Mutations in a nanobody directed at an Nmd3 N-terminal domain-containing protein

The target was an Nmd3 N-terminal domain-containing protein, modelled with this sequence: MTGPKHNEYFEGILQLRNPSNKLIDTAIKEIEKKEDANIAKVKKVANGVDIYISSQRFLRTLGNKLQSQFGGQLITSTKLHTKHRLTSRELYRVNVLFRLPNFKKGDVITYRGDKIKIIAMHKNVLAKDVKTGKKLHLNFKDIK

The starting nanobody, numbered sequentially rather than by an antibody scheme, was: EVQLVESGGGLVQAGGSLRLSCVASGINFGKGSMAWYRQPPGNERDWVATIIKGHTLYADSVKGRFTVSRDNAKNTLYLQMNSLEPEDTATYYCWDINASIWGQGTLVTVSS

Folding the sequences together gives this model.
């Protein structure tokens, strides 16, 4: 157990995009379970929510958990925020973006002109070409 | 046993105001995040506002007109609704995110 942190202190941002109410509620529940994770700010954006979180480690774990539970695009980026002048130690901030797709398991969608059926999704998408039966392993970023 | 009871609904003229209350029993408000939802007649429940660890979020349709607040000593969540419009007509529910429970709802009718 650590002591209290500044209300404005944060080490990263959870960026939820195209979220369902269920996704938002799940993220909130996970944050509340973690007693030493603080929220510095919450911001509604177009088609999403940004949650500024005090713990980088927790933020990364939460991103992976949301992807495992819901399936969707997870993008993690790390940027140098500051450099400690006495030790040259670097302090980083992390952005974890999680985007829900507009499709679900069982849906038939068009991919590169062909119909494919979504079989499973978590980190990546497993699909089957409707015409040929061929299985495809796709990244969320490659599906429109 | 954990229960949420909404109150404060009623009939109001367009442009008017109402304050909804949600009283929790058996729940410690000091840690919980809560939300307001509404269900217009014949439609699904729509998110209205959330309070999480003292931070607030609002749906675009109500931002600037509605204010969510809480009183931990009274275990009560509030929704102050100003500049009401006929499209705000709905049954309003409070939702305890952590306990995953709904209240019974309170009907708000806004007449033109």
């Amino acid at each position: 157990m650590t002591g209290p942190k500044h209300n404005e202190y944060f080490e990263g941002i959870l960026q939820l995009r195209n979220p369902s109410n269920k996704l938002i509620d799940t993220a909130i529940k996970e944050i509340e379970k973690k007693e030493d994770a603080n929220i510095a700010k919450v911001k509604k954006v177009a088609n999403g929510v940004d949650i500024y979180i005090s713990s980088q480690r927790f933020l990364r774990t939460l991103g992976n958990k949301l992807q495992s539970q819901f399936g969707g695009q997870l993008i993690t980026s790390t940027k140098l925020h500051t450099k400690h002048r006495l030790t040259s130690r670097e302090l980083y901030r992390v952005n974890v973006l999680f985007r829900l797709p507009n499709f679900k398991k069982g849906d038939v969608i068009t991919y590169r002109g062909d119909k494919i059926k979504i079989i499973a999704m978590h980190k990546n998408v497993l699909a089957k070409d409707v015409k040929t039966g061929k299985k495809l392993h796709l990244n969320f970023k490659d599906i429109k | 046993e954990v229960q949420l009871v909404e109150s404060g609904g009623g009939l109001v003229q367009a442009g008017g105001s109402l304050r909804l209350s949600c009283v929790a029993s058996g729940i410690n408000f000091g840690k919980g995040s809560m939300a307001w939802y509404r269900q217009p007649p014949g439609n699904e429940r729509d998110w209205v506002a959330t309070i999480i660890k003292g931070h607030t979020l609002y749906a675009d349709s109500v931002k600037g007109r509605f204010t969510v607040s809480r009183d931990n000593a009274k275990n009560t969540l509030y929704l102050q609704m100003n500049s009401l419009e006929p499209e705000d007509t709905a049954t309003y529910y409070c939702w305890d995110i952590n306990a995953s429970i709904w209240g019974q709802g309170t009907l708000v009718t806004v007449s033109s």

All structures and binding effects described here were predicted by computation, and none was measured.

1. The first variant combined L57D and W95I. In the nanobody, L57 of CDR2 lay against target strand residues V42, K43 and K44, while W95 of CDR3 hydrogen-bonded to target D25. Predicted affinity fell sharply from that of the starting design. No reliable pose emerged, possibly because the mutations put a charge beside a nonpolar surface and removed a hydrogen-bond donor.

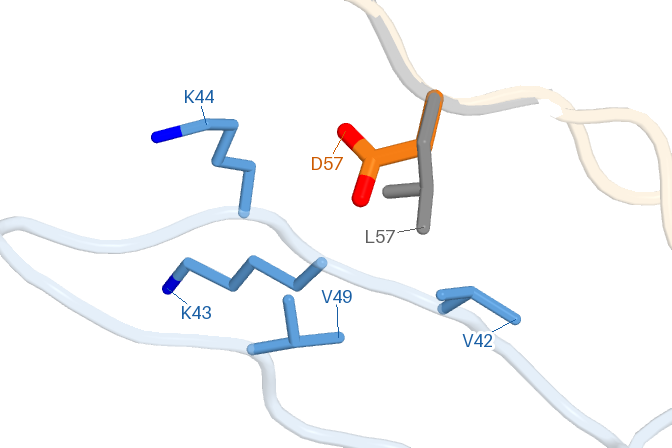
L57D, laid onto the earlier pose, near target V42, K43, K44 and V49, with the old side chain gray, the new one orange and target residues blue. Throughout, dashed lines are the polar contacts of just the one model drawn; some don't hold up in repeat predictions, and the text doesn't count them.

2. G32S, H55Y and I97L were made together. Nanobody G32 grazed target E32; H55 hydrogen-bonded to the target's I39 backbone and touched I39, A40 and V42; and I97 rested on target helix residues D25 and I28. The variant was predicted to bind far worse and could not be placed with confidence. Tyrosine may have been too large for the histidine's site, although no mutation was isolated.

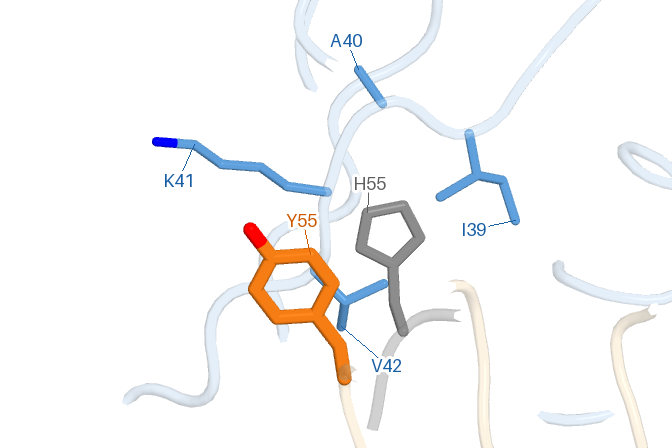
H55Y beside target I39, A40, K41 and V42.

3. Y58L, I97P and N98H replaced a tyrosine that skimmed target K44, the isoleucine on target D25 and I28, and an asparagine marginally touching target K29 and E32. They were expected to reduce affinity. P97 met target E32 instead, L58 and H98 had no stable partners, and nanobody W47 and K53 lost packing, although framework Y37 gained a hydrogen bond to target D25. Proline may have distorted CDR3.

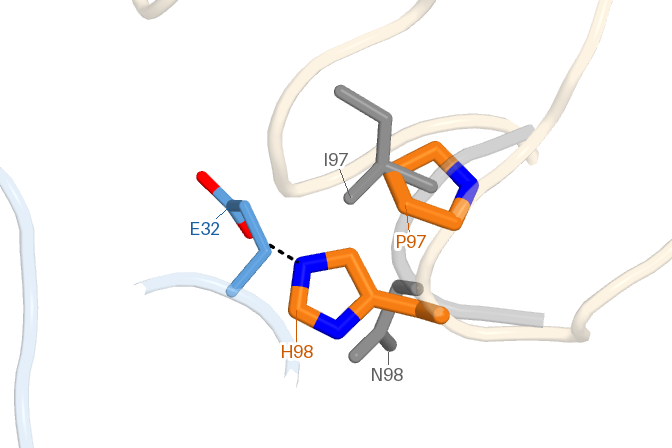
I97P and N98H near target E32, with the old binder laid onto the new pose.

4. The next variant carried S33K and N98D. S33, in CDR1, made backbone and side-chain hydrogen bonds to target E32, whereas N98 only brushed target K29 and E32. The pair was predicted to impair binding severely. No dependable complex was obtained, but a long lysine plausibly could not reproduce the close bonding of serine.

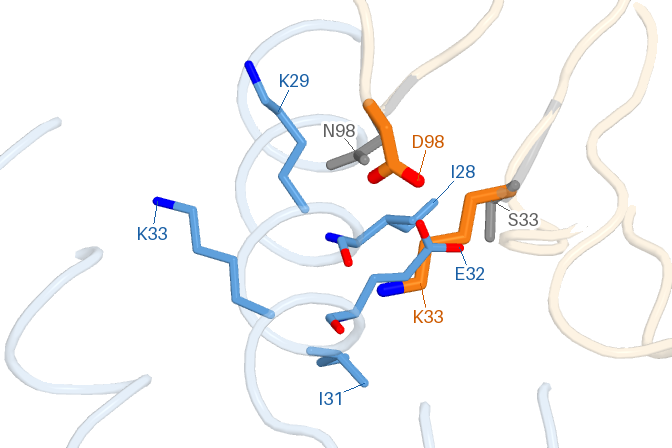
S33K and N98D, laid onto the earlier pose, near target I28, K29, I31 and E32.

5. K53Q and G54R altered CDR2, where K53 touched target E32 and I39 and hydrogen-bonded to the A37 backbone, and G54 had no consistent partner. Predicted affinity rose, and this variant replaced the starting design as the incumbent. Both new residues hydrogen-bonded to the target's I39 backbone; Q53 also packed against I39, and R54 lay against target N7 and bonded to its backbone. These interactions probably outweighed the loss of L57 contacts with target K43 and K44.

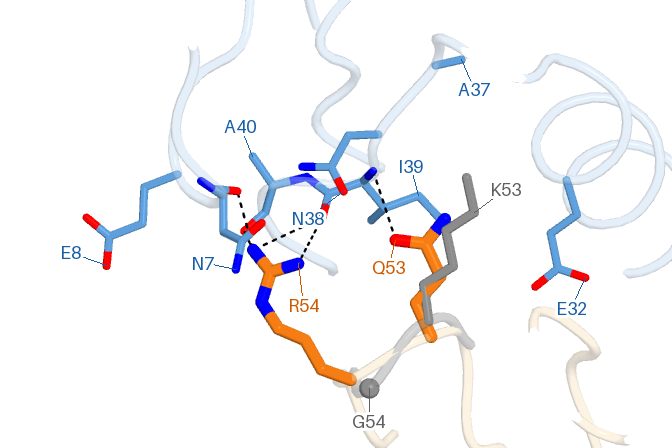
K53Q and G54R with target N7, E32, A37, N38 and I39.

6. Y58F and I97R changed the tyrosine bordering target K44 and the isoleucine covering target D25 and I28. Binding was predicted to be much worse than for the incumbent, and no convincing pose was found. Although arginine might pair with D25, it would probably fit poorly against nonpolar I28 and bring positive charge near target K29.

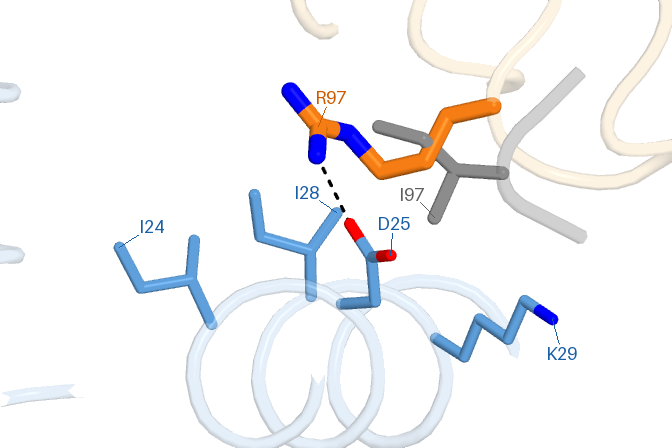
I97R beside target I24, D25, I28 and K29.

7. S33L, Q53S and S100G each replaced a hydrogen-bonding residue, the respective target partners being E32, the I39 backbone and K29. Together they were expected to reduce affinity greatly. The binding mode was unresolved, so the cause remained uncertain, though this was another case of a bulkier residue at nanobody position 33.

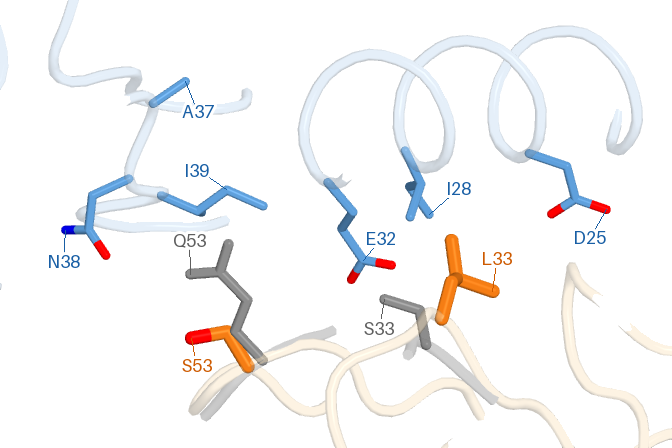
Q53S and S33L, laid onto the earlier pose, near target I28, E32, A37 and I39.

8. Y58F and S100G were then paired, removing the hydroxyl from the tyrosine near target K44 and the serine side chain bonded to target K29. Predicted affinity was essentially unchanged, and the incumbent was kept. F58 still skimmed K44, G100 made no lasting contact, and Q53 gained a hydrogen bond to the target's A37 backbone. This tolerance pointed to I97R in variant 6, and S33L or Q53S in variant 7, as the damaging mutations.

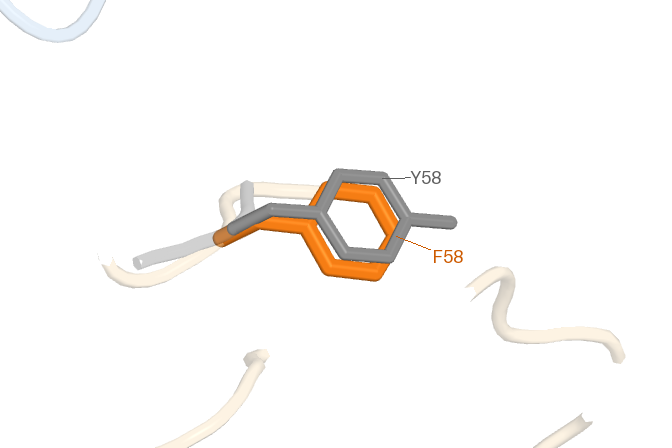
Y58F, with no target residue close enough to be drawn.

9. G32F, R54E and S100I replaced the glycine beside target E32, the arginine bonded to target N7 and I39, and the serine bonded to target K29. The variant was predicted to bind worse. It adopted a different pose, with F32 against target E32 and neither E54 nor I100 steadily engaged. Lost hydrogen bonds may have contributed, but the rearrangement obscured individual effects.

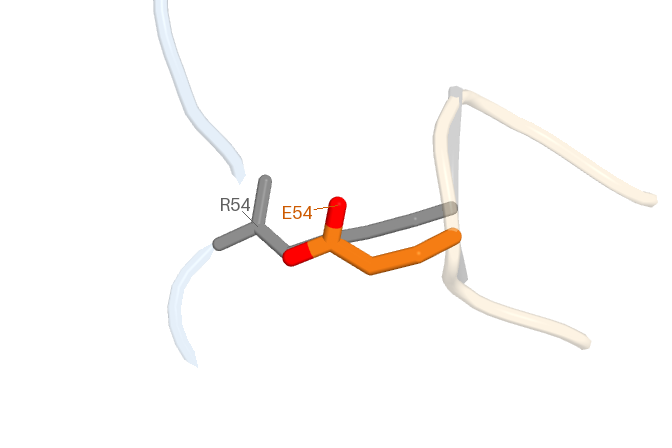
R54E, with the old binder laid onto the new pose and no target residue near enough to be drawn.

10. G32K, R54G and L57I affected the glycine grazing target E32, the arginine at target N7 and I39, and the leucine on target V42. No appreciable change in binding was predicted, and the incumbent remained. K32 scarcely reached E32 and G54 lost the arginine's contacts, but I57 touched target V42 and K44, and nanobody H55 gained contact with target A40. Added packing may have offset the lost hydrogen bonds.

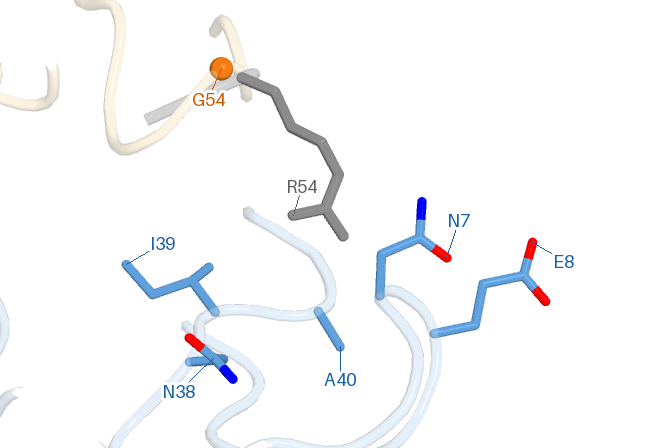
R54G beside target N7, E8, N38, I39 and A40.

11. S33R, R54L and I97V changed residues that engaged, respectively, target E32, target N7 and I39, and target D25 and I28. Predicted affinity fell. R33 touched target N21 and formed a salt bridge with D25, L54 was disengaged, and V97 retained only D25. Nanobody Q53, W95 and N98 lost hydrogen bonds to target I39, D25 and E32, suggesting that the new bridge did not repay the disruption around it.

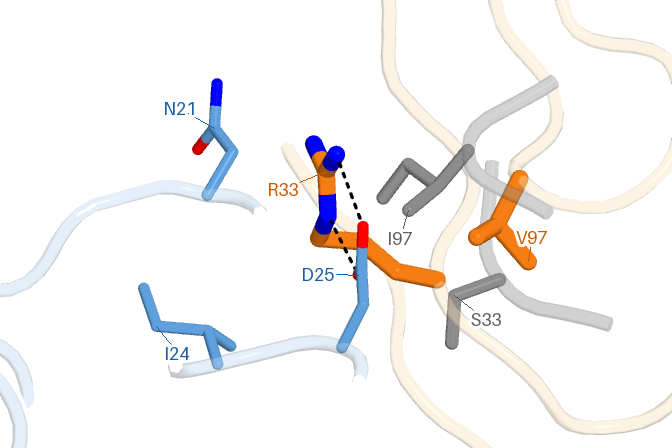
S33R and I97V near target N21, I24 and D25, with the old binder laid onto the new pose.

12. G30E, L57I and S100E followed. Nanobody G30 had no steady partner, L57 rested on target V42, and S100 hydrogen-bonded to target K29. The combination was expected to enhance affinity and became the incumbent. E100 formed salt bridges with target K22 and K29, and I57 spread over target V42, K44 and V49, while E30 stayed unengaged. Charge pairing and broader packing were the likely benefits, despite the loss of a salt bridge between framework D60 and target K44.

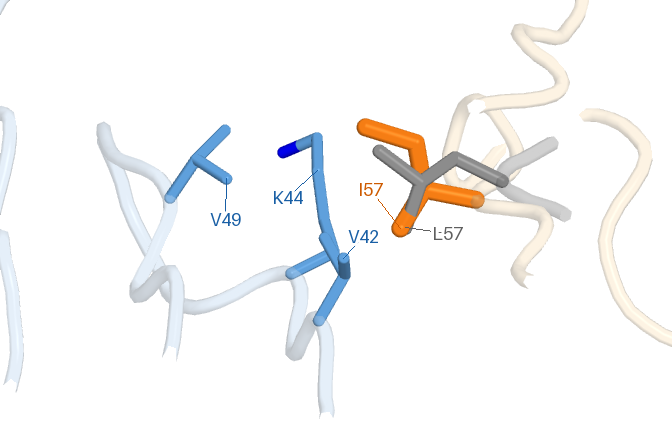
L57I against target V42, K44 and V49.

13. S33A, R54Y and Y58F replaced the serine bonded to target E32, the arginine bonded to target N7 and I39, and the tyrosine near target K44. A large drop in predicted affinity resulted. A33 kept only the backbone bond to E32, Y54 found no stable partner, and Q53 lost its bond to target I39, while F58 remained peripheral. Since Y58F and removal of the arginine had been tolerated before, the missing serine hydroxyl was a plausible cause, although Y54 could also have disturbed CDR2.

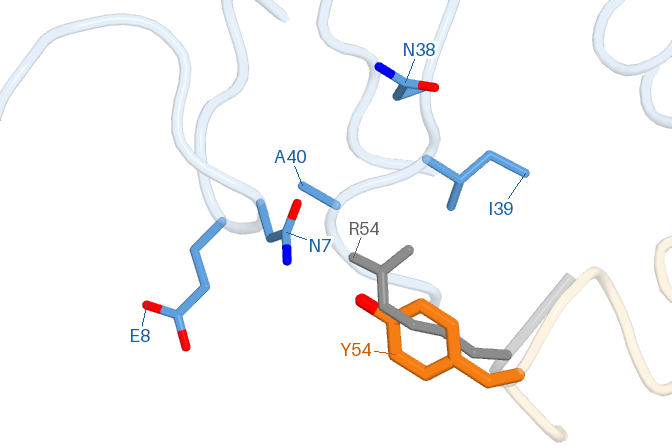
R54Y beside target N7, E8, N38, I39 and A40.

14. Another variant combined I52L, Y58A and I97V. Nanobody I52 sat among target I28, I39 and V42, Y58 bordered target K44, and I97 covered target D25, I28 and K29. These mutations were predicted to impair binding substantially. L52 no longer reached V42, whereas A58 and V97 kept their predecessors' partners. Such modest contact changes did not explain the size of the effect.

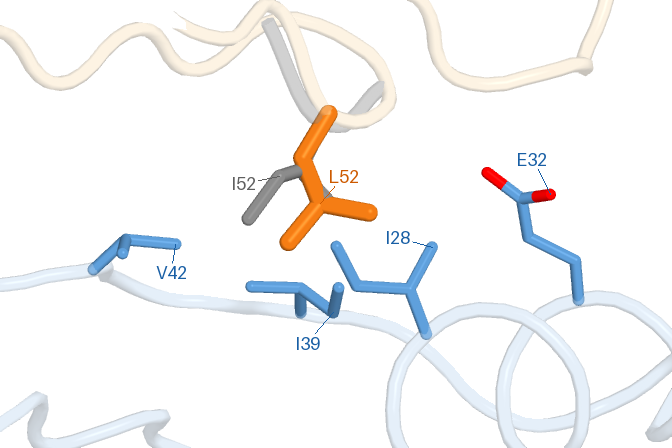
I52L among target I28, E32, I39 and V42.

15. Y58A, I97A and E100R replaced the tyrosine near target K44, the isoleucine on target D25, I28 and K29, and the glutamate bridging target K22 and K29. Predicted affinity fell steeply, and the nanobody could not be positioned reliably. Repulsion between arginine and the lysines, together with reduced packing by the alanines, offered a reasonable explanation.

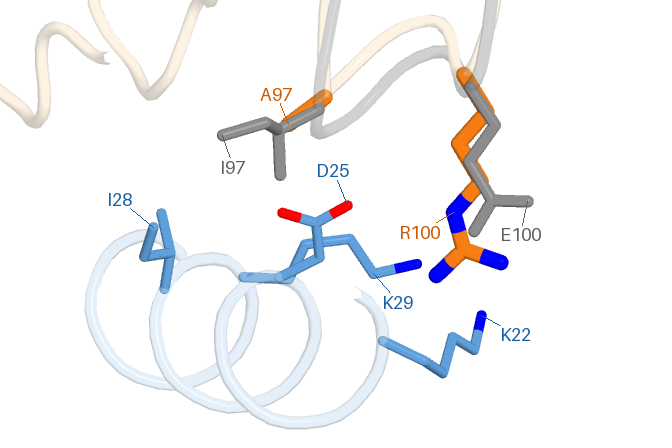
I97A and E100R, laid onto the earlier pose, near target K22, D25, I28 and K29.

16. G32K, I52V and N98A changed the glycine grazing target E32, the isoleucine on target I28, I39 and V42, and an asparagine by then hydrogen-bonded to E32. The variant was predicted to bind better and became the incumbent. K32 formed a salt bridge with target E32, V52 retained target I28 and I39, and A98 packed against target K29 and made a backbone hydrogen bond to it. Q53 added contacts with target A37 and N38, and D60 regained target K44, although Y37 and I97 lost target N21 and K29, respectively. K32 had formed no bridge in variant 10, so removing the asparagine may have freed E32 for it.

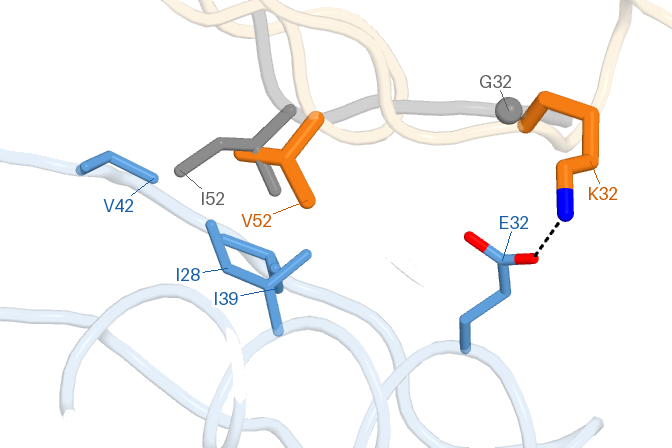
I52V and G32K with target I28, E32, I39 and V42.

17. Q53E and A98K replaced the glutamine engaging target loop residues A37, N38 and I39 and the alanine on target K29. The pair was expected to reduce affinity markedly. The pose shifted, leaving E53 only brushing target N7 and K98 just reaching target E32. Nanobody K32 lost its salt bridge and S33 its backbone bond, although S33 gained packing on E32 and Y37 engaged target D25. Glutamate cannot ordinarily donate hydrogen bonds to backbone carbonyls, and the new lysine may have been repelled by K29.

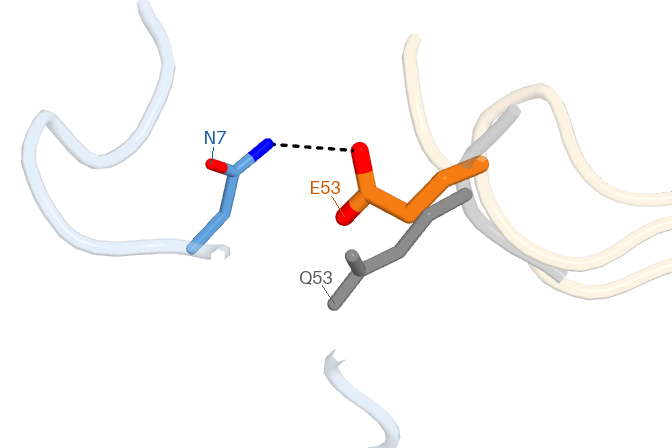
Q53E near target N7, with the old binder laid onto the new pose.

The best design overall was variant 16, which carried G30E, G32K, I52V, K53Q, G54R, L57I, N98A and S100E. It was predicted to bind far better than the starting design, with a confidently modelled interface. Its sequence was: EVQLVESGGGLVQAGGSLRLSCVASGINFEKKSMAWYRQPPGNERDWVATIVQRHTIYADSVKGRFTVSRDNAKNTLYLQMNSLEPEDTATYYCWDIAAEIWGQGTLVTVSS

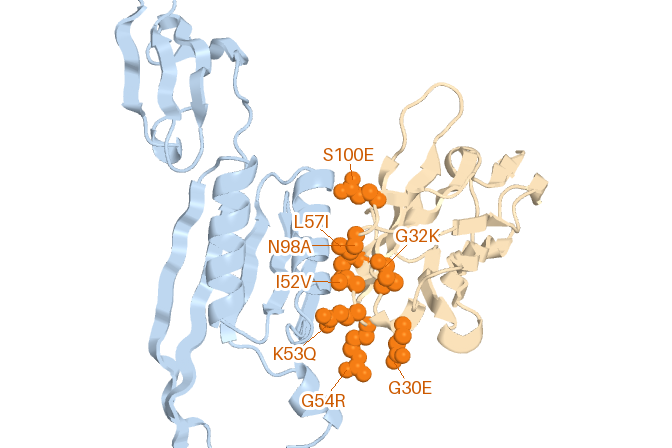
The final complex, with the target pale blue, the nanobody pale orange and side chains that differ from the start as orange spheres.

Because mutations were always combined, the preferences at individual positions remained inferences. Along the target helix, the predictions favored complementary charges around a nonpolar contact: lysine at nanobody position 32 for target E32, glutamate at 100 for target K22 and K29, and isoleucine at 97 against target D25 and I28. They also favored keeping S33 and W95 as hydrogen-bond partners for target E32 and D25, with a small alanine at 98 beside K29.

On the target's loop and strand, the predictions favored β-branched hydrophobic residues, valine or isoleucine at nanobody position 52 and isoleucine at 57, with Q53 and H55 hydrogen-bonding to the target backbone. Framework W47 and D60 held target K44. Nanobody R54 appeared less essential and retained only its packing against target N7 in the best design.

Every variant that replaced nanobody S33 or I97 was predicted to bind worse. More tentatively, the predictions disfavored acidic residues at nanobody positions 53, 54 and 57, basic residues at 98 and 100, and loss of the aromatic ring at 58.